# Editing a nanobody against a CSD domain-containing protein

How does a binder cover a surface where oily and aromatic side chains lie among charged and polar ones? It has to shield nonpolar groups from water without stranding the charges beside them. That is the problem posed by this site on a CSD domain-containing protein from the Sinorhizobium/Ensifer group.

Target sequence: MITGTIMRFDFNRGYGFVKPEDGSRAVYVDARALYRSGIKSIFPGQTFRFEIWKDEKGRIAARNLRL

Starting nanobody (VHH): EVQLVESGGGLVQPGGSLRLSCAASGGTISNSVMGWFRQAPGKEREFVAAILVRYGLVAYADSVKGRFTISADNSKNTAYLQMNSLKPEDTAVYYCAKYGRDGPSDWGQGTLVTVSS

Predicted starting complex, target first:
Amino acid sequence: MITGTIMRFDFNRGYGFVKPEDGSRAVYVDARALYRSGIKSIFPGQTFRFEIWKDEKGRIAARNLRL
Amino acid sequence: EVQLVESGGGLVQPGGSLRLSCAASGGTISNSVMGWFRQAPGKEREFVAAILVRYGLVAYADSVKGRFTISADNSKNTAYLQMNSLKPEDTAVYYCAKYGRDGPSDWGQGTLVTVSS
């Protein structure tokens, strides 16, 4: 599990990015991942614990997000 | 073309509550972003709350966070705004909007909320 901060989330597009606290590359997150993680509300600067995985499109993405 | 009709506005004392409804027709809201905006006399229309209906993901303006709750009921094709702990500063015409590709695009006619002693 990695800790990071949501930088931006575009509601129209349904995705955003989480910046890991260790300074590594920002990680893609979408509304589906948030939904599957039980996350119902978000705000800029919100911190999550999450897993990084490579999704079916080859993106470095977040899953299993926890507050 | 989606038509949106707001209801539930009225006069309420400070500290009171109101629930606004936004009934949609001519299209479903289940795959849409729905929002509430408000405009006080002499001010610009401002964002209040939004919900990505499919996933129930919500966001709020700082001024209403903790007091207002946006929700949606797909079976009634309706979005809601529960407003608690109302303040005189919440007095405005409240508008429901359905988002298009570049933000809010379909608007209701508005419902007046007045918070006064």

Nothing here is measured: all structures and binding effects are computational predictions. Numbering runs sequentially along each chain, without an antibody scheme. Every edit is in the binder, and each mutant is built on and compared with the best design so far.

## D102→Q

Is D102→Q predicted to reduce binding?

Result: No, predicted binding holds. D102, in CDR3, only grazes target N12 and R13, and glutamine grazes N12 alone. The negative charge seems to contribute little here. The starting design stays.

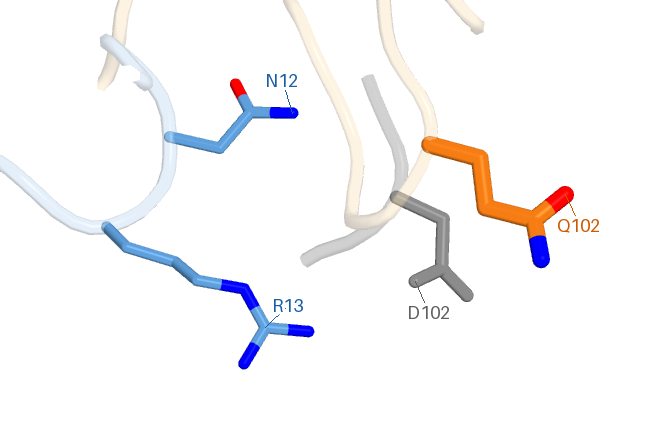
D102→Q near target N12 and R13, with the old side chain gray, the new one orange and target residues blue. The close-ups each come from a single predicted structure, whose polar contacts are dashed; the text counts only contacts that most of the models share.

## G56→R

Before G56→R goes on an order sheet, is it expected to hurt binding?

Result: No, it is essentially neutral in the prediction. At this CDR2 position, glycine and arginine both just brush target K40. The long side chain finds no partner, and the edit is not kept.

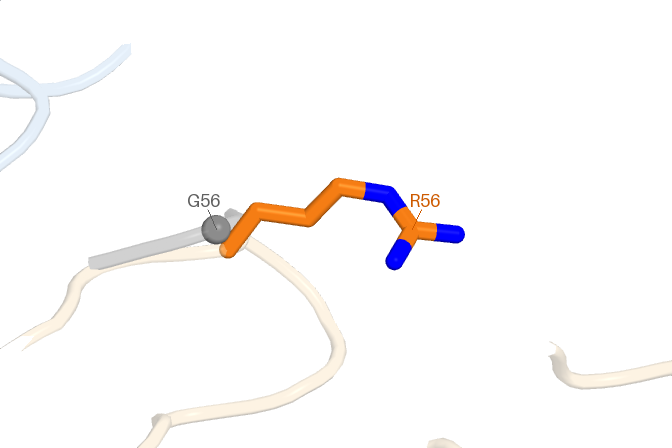
G56→R, with no target residue close enough to be drawn.

## V33→I

What does V33→I do to predicted affinity?

Result: It lowers it sharply. V33, in CDR1, rests against target F11, whereas the mutant cannot be placed reliably on the target. One added carbon on a side chain that branches near the backbone may be hard to accommodate here. Valine stays.

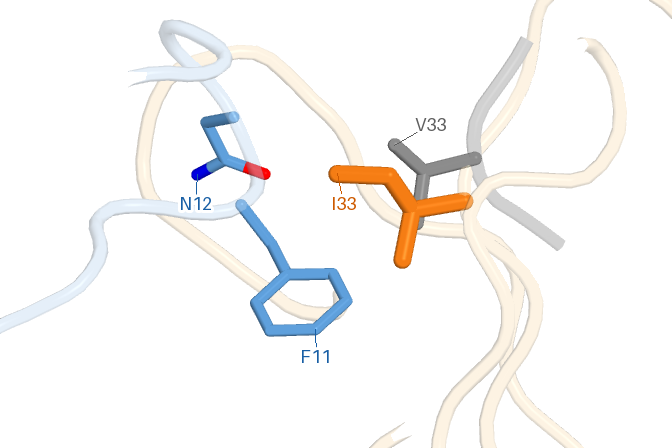
V33→I beside target F11 and N12.

## L57→D

Is L57→D a predicted gain in affinity?

Result: No, predicted affinity falls steeply. L57, in CDR2, nestles among target F9, F11, L34, K40, S41 and I42, and with aspartate no dependable binding arrangement emerges. Putting a charge in this largely oily pocket probably costs hydration while giving up leucine's fit. Leucine stays.

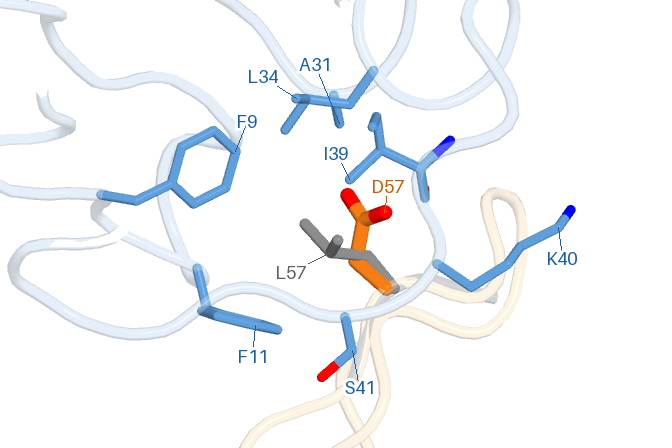
L57→D laid onto the earlier design's pose, among target F9, F11, A31, L34, I39, K40 and S41.

## L52→A

Does L52→A reduce modelled binding?

Result: Yes, modelled binding weakens. L52, in CDR2, lies against target F11, and the alanine mutant's position on the target is uncertain. A methyl group probably covers too little of the aromatic ring. The edit is dropped.

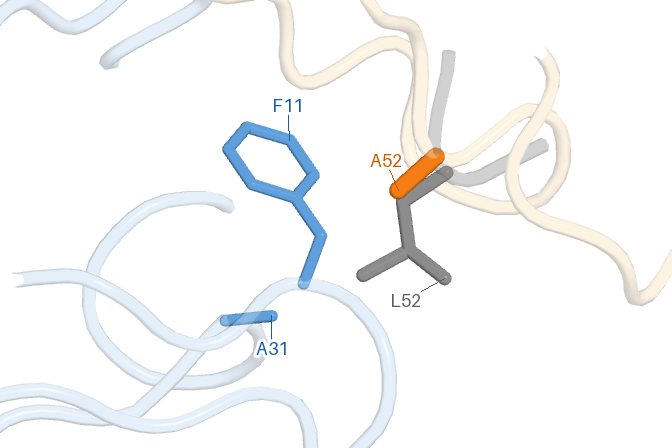
L52→A near target F11 and A31.

## R101→Y

Would ordering R101→Y mean a predicted loss of binding?

Result: No, the prediction is about the same. R101, in CDR3, skims target N12 and R13. Y101 makes a backbone hydrogen bond to N12, and binder D102 gains a salt bridge with target R13. These exposed polar contacts may only replace interactions with water. The edit is not kept.

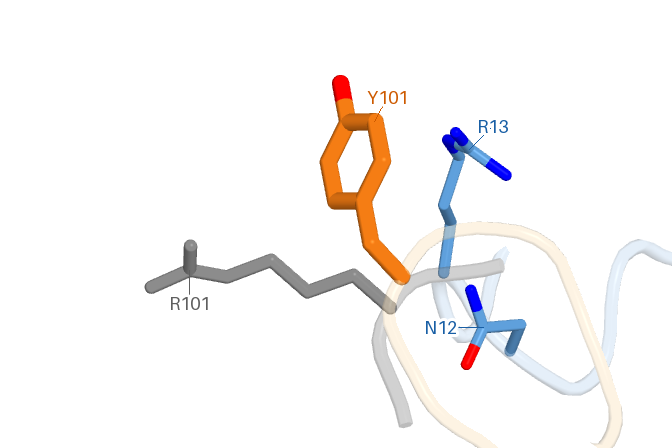
R101→Y beside target N12 and R13.

## D102→E

How does predicted affinity respond to D102→E?

Result: It is essentially unchanged. Glutamate reaches farther than aspartate but still only grazes target N12 and R13. As with glutamine, the position looks tolerant, and the starting design remains the best so far.

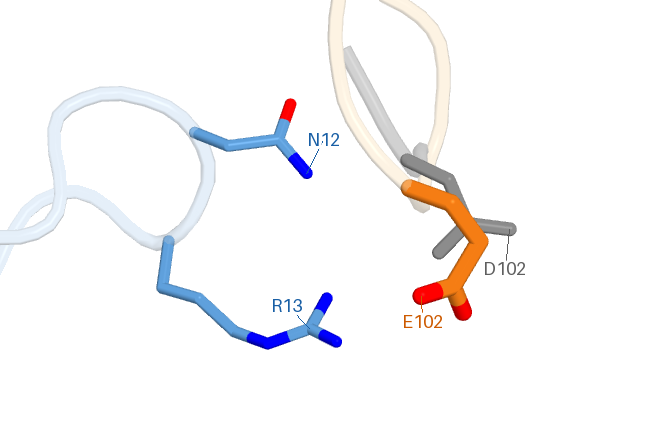
D102→E near target N12 and R13.

## Y55→W and V58→Q

Do Y55→W and V58→Q together bring a computed gain in affinity?

Result: Yes, computed affinity improves. Both sit in CDR2. Like tyrosine, W55 lies against the target helix at A31, R32 and Y35. Like valine, Q58 touches target S41 and forms backbone-to-backbone hydrogen bonds with target K40 and I42.

The larger ring may cover the helix better, and glutamine may suit polar S41. However, the contact partners are unchanged, and neither edit can be credited alone. Both carry forward into the new best design so far.

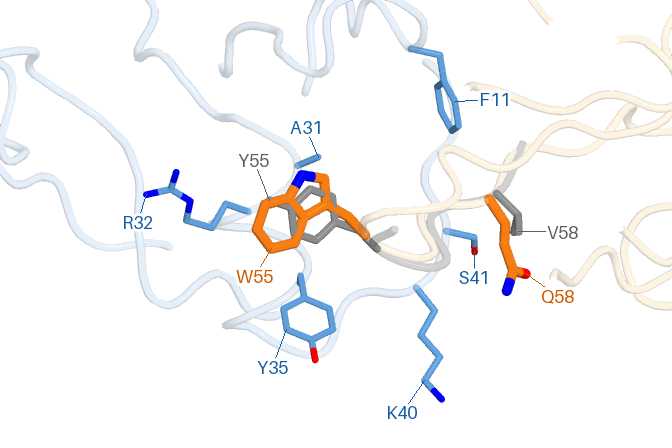
Y55→W and V58→Q with target F11, A31, R32, Y35, K40 and S41.

## Q58→G

Is Q58→G expected to reduce binding?

Result: Yes, predicted binding drops. Glycine keeps the backbone bonds to target K40 and I42 but loses contact with S41, which binder Y60 now touches. A side chain at 58 probably helps by covering S41 or by steadying the paired backbone, since glycine is very flexible. Q58 stays.

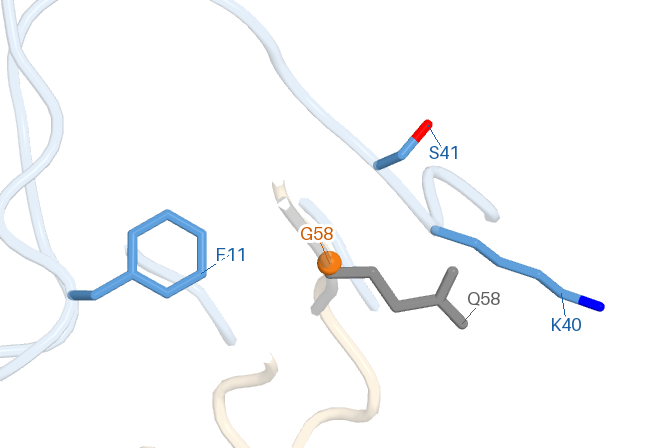
Q58→G near target F11, K40 and S41.

## R101→P

Before ordering R101→P, should you expect binding to suffer?

Result: No, it is predicted to be neutral. In the best design so far, R101 makes a backbone hydrogen bond to target N12, and proline preserves it. Proline has no backbone NH, so the bond presumably uses the carbonyl, which every residue offers. The edit is not kept.

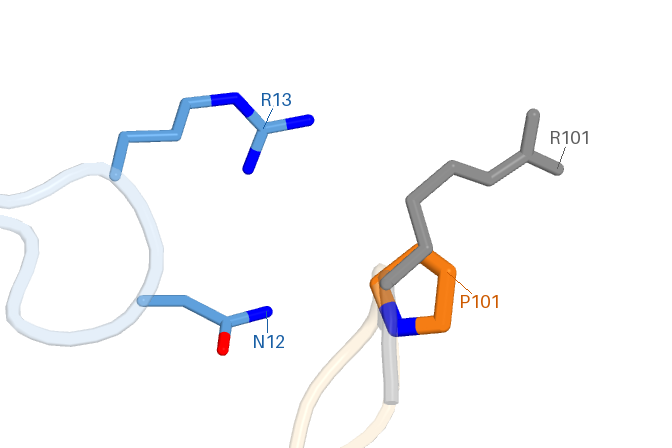
R101→P beside target N12 and R13.

## V33→L

What happens to modelled affinity with V33→L?

Result: Modelled affinity stays about level. Leucine keeps valine's contact with target F11 and adds N12, but binder L52 loses its own contact with F11, so gain and loss may cancel. Leucine branches farther from the backbone than isoleucine, which could explain why it is tolerated, although the two are tested in different designs. V33 stays.

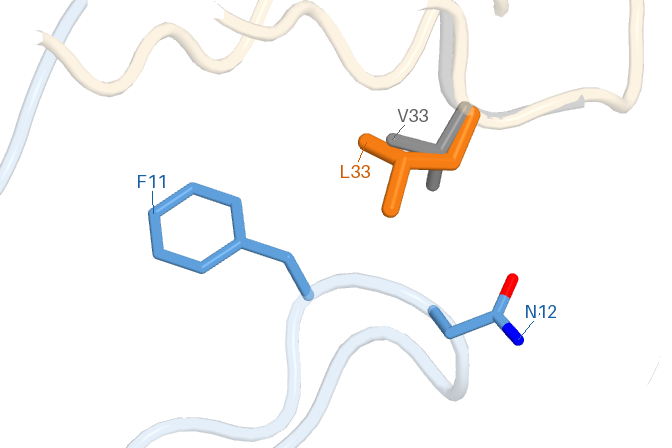
V33→L beside target F11 and N12.

## G103→E

Is G103→E an affinity-raising edit in the prediction?

Result: No, predicted affinity declines. Both residues at this CDR3 position only brush target N12, while binder V33 gains contact with N12. The contacts do not explain the loss; the loop may need glycine's backbone freedom. G103 stays.

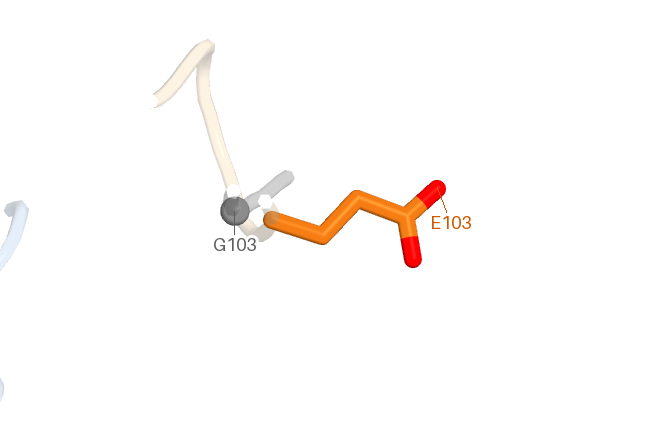
G103→E, with no target residue near enough to be shown.

## Y99→W

Does Y99→W weaken computed binding?

Result: No, computed binding strengthens. Y99, in CDR3, hardly reaches target N12, whereas tryptophan settles against it. The broader ring probably turns a glancing touch into useful surface contact. W99 joins W55 and Q58 in the best design so far.

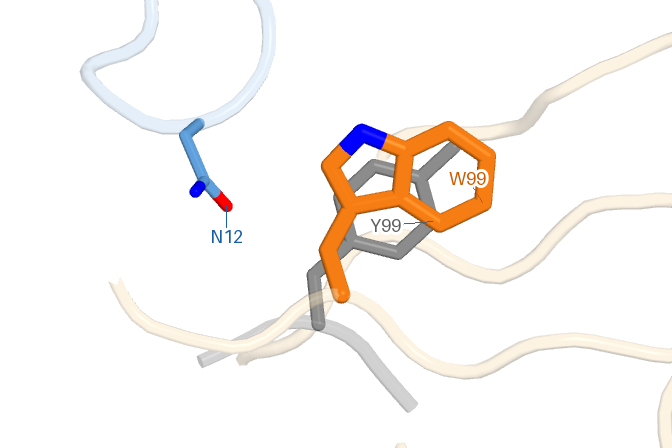
Y99→W beside target N12.

## V33→T and L57→H

If V33→T and L57→H were ordered together, would predicted binding suffer?

Result: Yes, the predicted loss is large. V33 contacts target F11, and L57 now sits among target F9, F11, L34, S41 and I42. The mutant has no reliable placement. Both edits bring polar groups to a mostly nonpolar patch, a plausible cause, but their effects cannot be separated. Neither is kept.

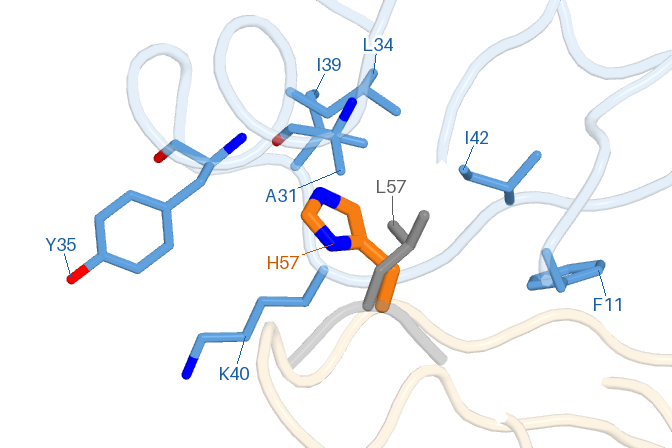
L57→H among target F11, A31, L34, Y35, I39, K40 and I42.

## V33→F and L52→W

What do V33→F and L52→W do to expected affinity?

Result: Expected affinity falls sharply. V33 and L52 both lean on target F11, and with the two aromatics the binding arrangement becomes uncertain. The rings may crowd the space around F11, though either edit could be responsible. Both are dropped.

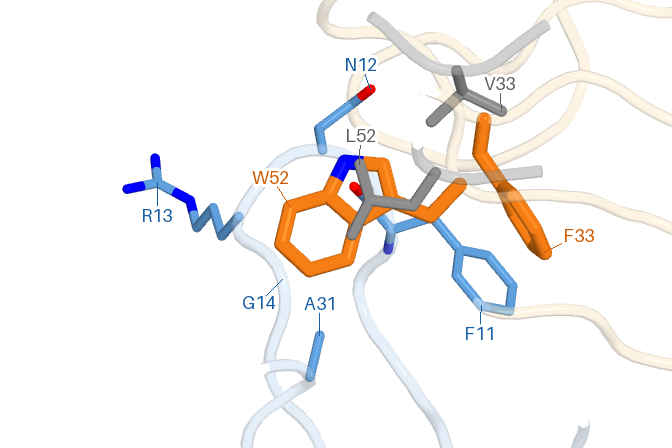
V33→F and L52→W near target F11, N12, R13, G14 and A31.

## G56→R alongside W55, Q58 and W99

Is G56→R a predicted gain in affinity in this design?

Result: Yes, predicted affinity improves. Glycine only brushes target K40, but arginine now hydrogen-bonds to target Y35. The same edit is neutral in the starting design, so context matters. Neighboring W55 or Q58 may help orient the arginine, though no mutant tests this. R56 carries forward.

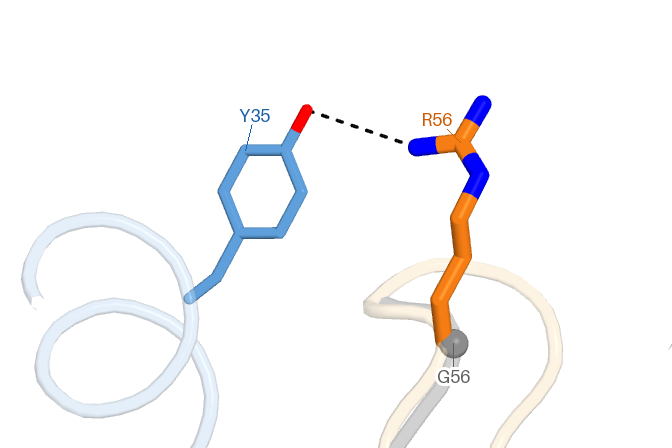
G56→R beside target Y35.

## L57→I

Does L57→I reduce predicted binding?

Result: Yes, predicted binding falls by a wide margin. Isoleucine keeps target F11, L34 and I42 and gains A31, but loses F9 and S41. The two side chains are equal in size and similarly oily, so this pocket appears to select for leucine's shape. L57 stays.

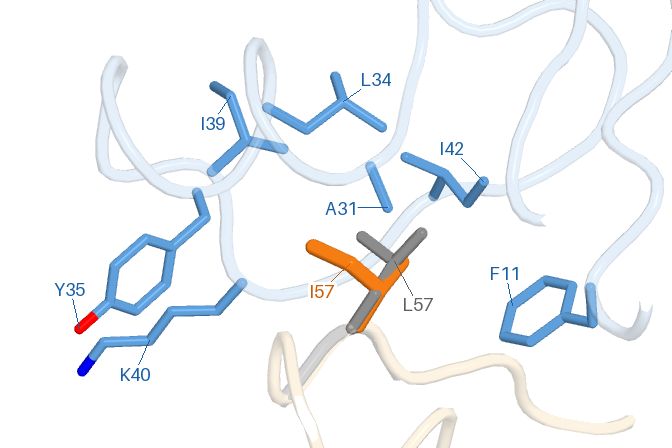
L57→I among target F11, A31, L34, Y35, I39, K40 and I42.

## The final design

The best design overall carries Y55→W, G56→R, V58→Q and Y99→W. It is predicted to bind far better than the start, and its interface is modelled with confidence.

Final sequence: EVQLVESGGGLVQPGGSLRLSCAASGGTISNSVMGWFRQAPGKEREFVAAILVRWRLQAYADSVKGRFTISADNSKNTAYLQMNSLKPEDTAVYYCAKWGRDGPSDWGQGTLVTVSS

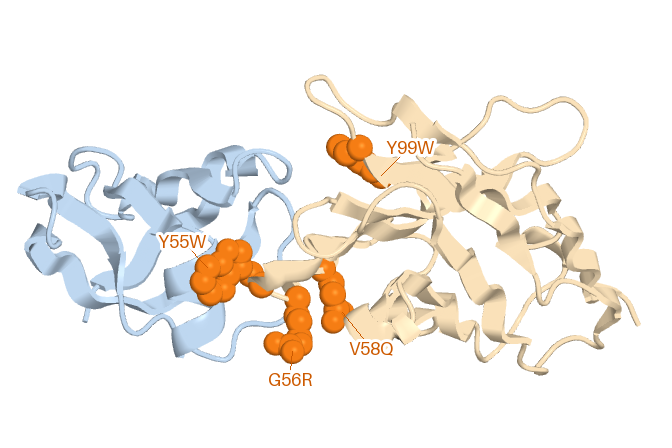
The final complex, with the target pale blue, the binder pale orange and side chains that differ from the start as orange spheres.

## What this target wants from a binder

The predictions favor a closely fitted nonpolar cluster around target F11, made by binder V33, L52, L57 and A59. Leucine is preferred at 57, where it also reaches target F9, L34, S41 and I42. Position 52 favors leucine over alanine, and 33 accepts valine or leucine.

Around that core, they favor W55 on the target helix together with Q58, whose backbone pairs with target K40 and I42. In that setting, R56 adds a hydrogen bond to target Y35. In CDR3, they favor tryptophan at 99 against target N12, which also takes backbone hydrogen bonds from binder G100 and R101. The edits tried at 101 and 102 make little difference.

The predictions disfavor aspartate or isoleucine at 57, isoleucine at 33, glycine at 58 and glutamate at 103. They also disfavor the polar pair at 33 and 57 and the bulky aromatic pair at 33 and 52. The modelled gains come from the rim of the site, with the side chains around target F11 left as they are.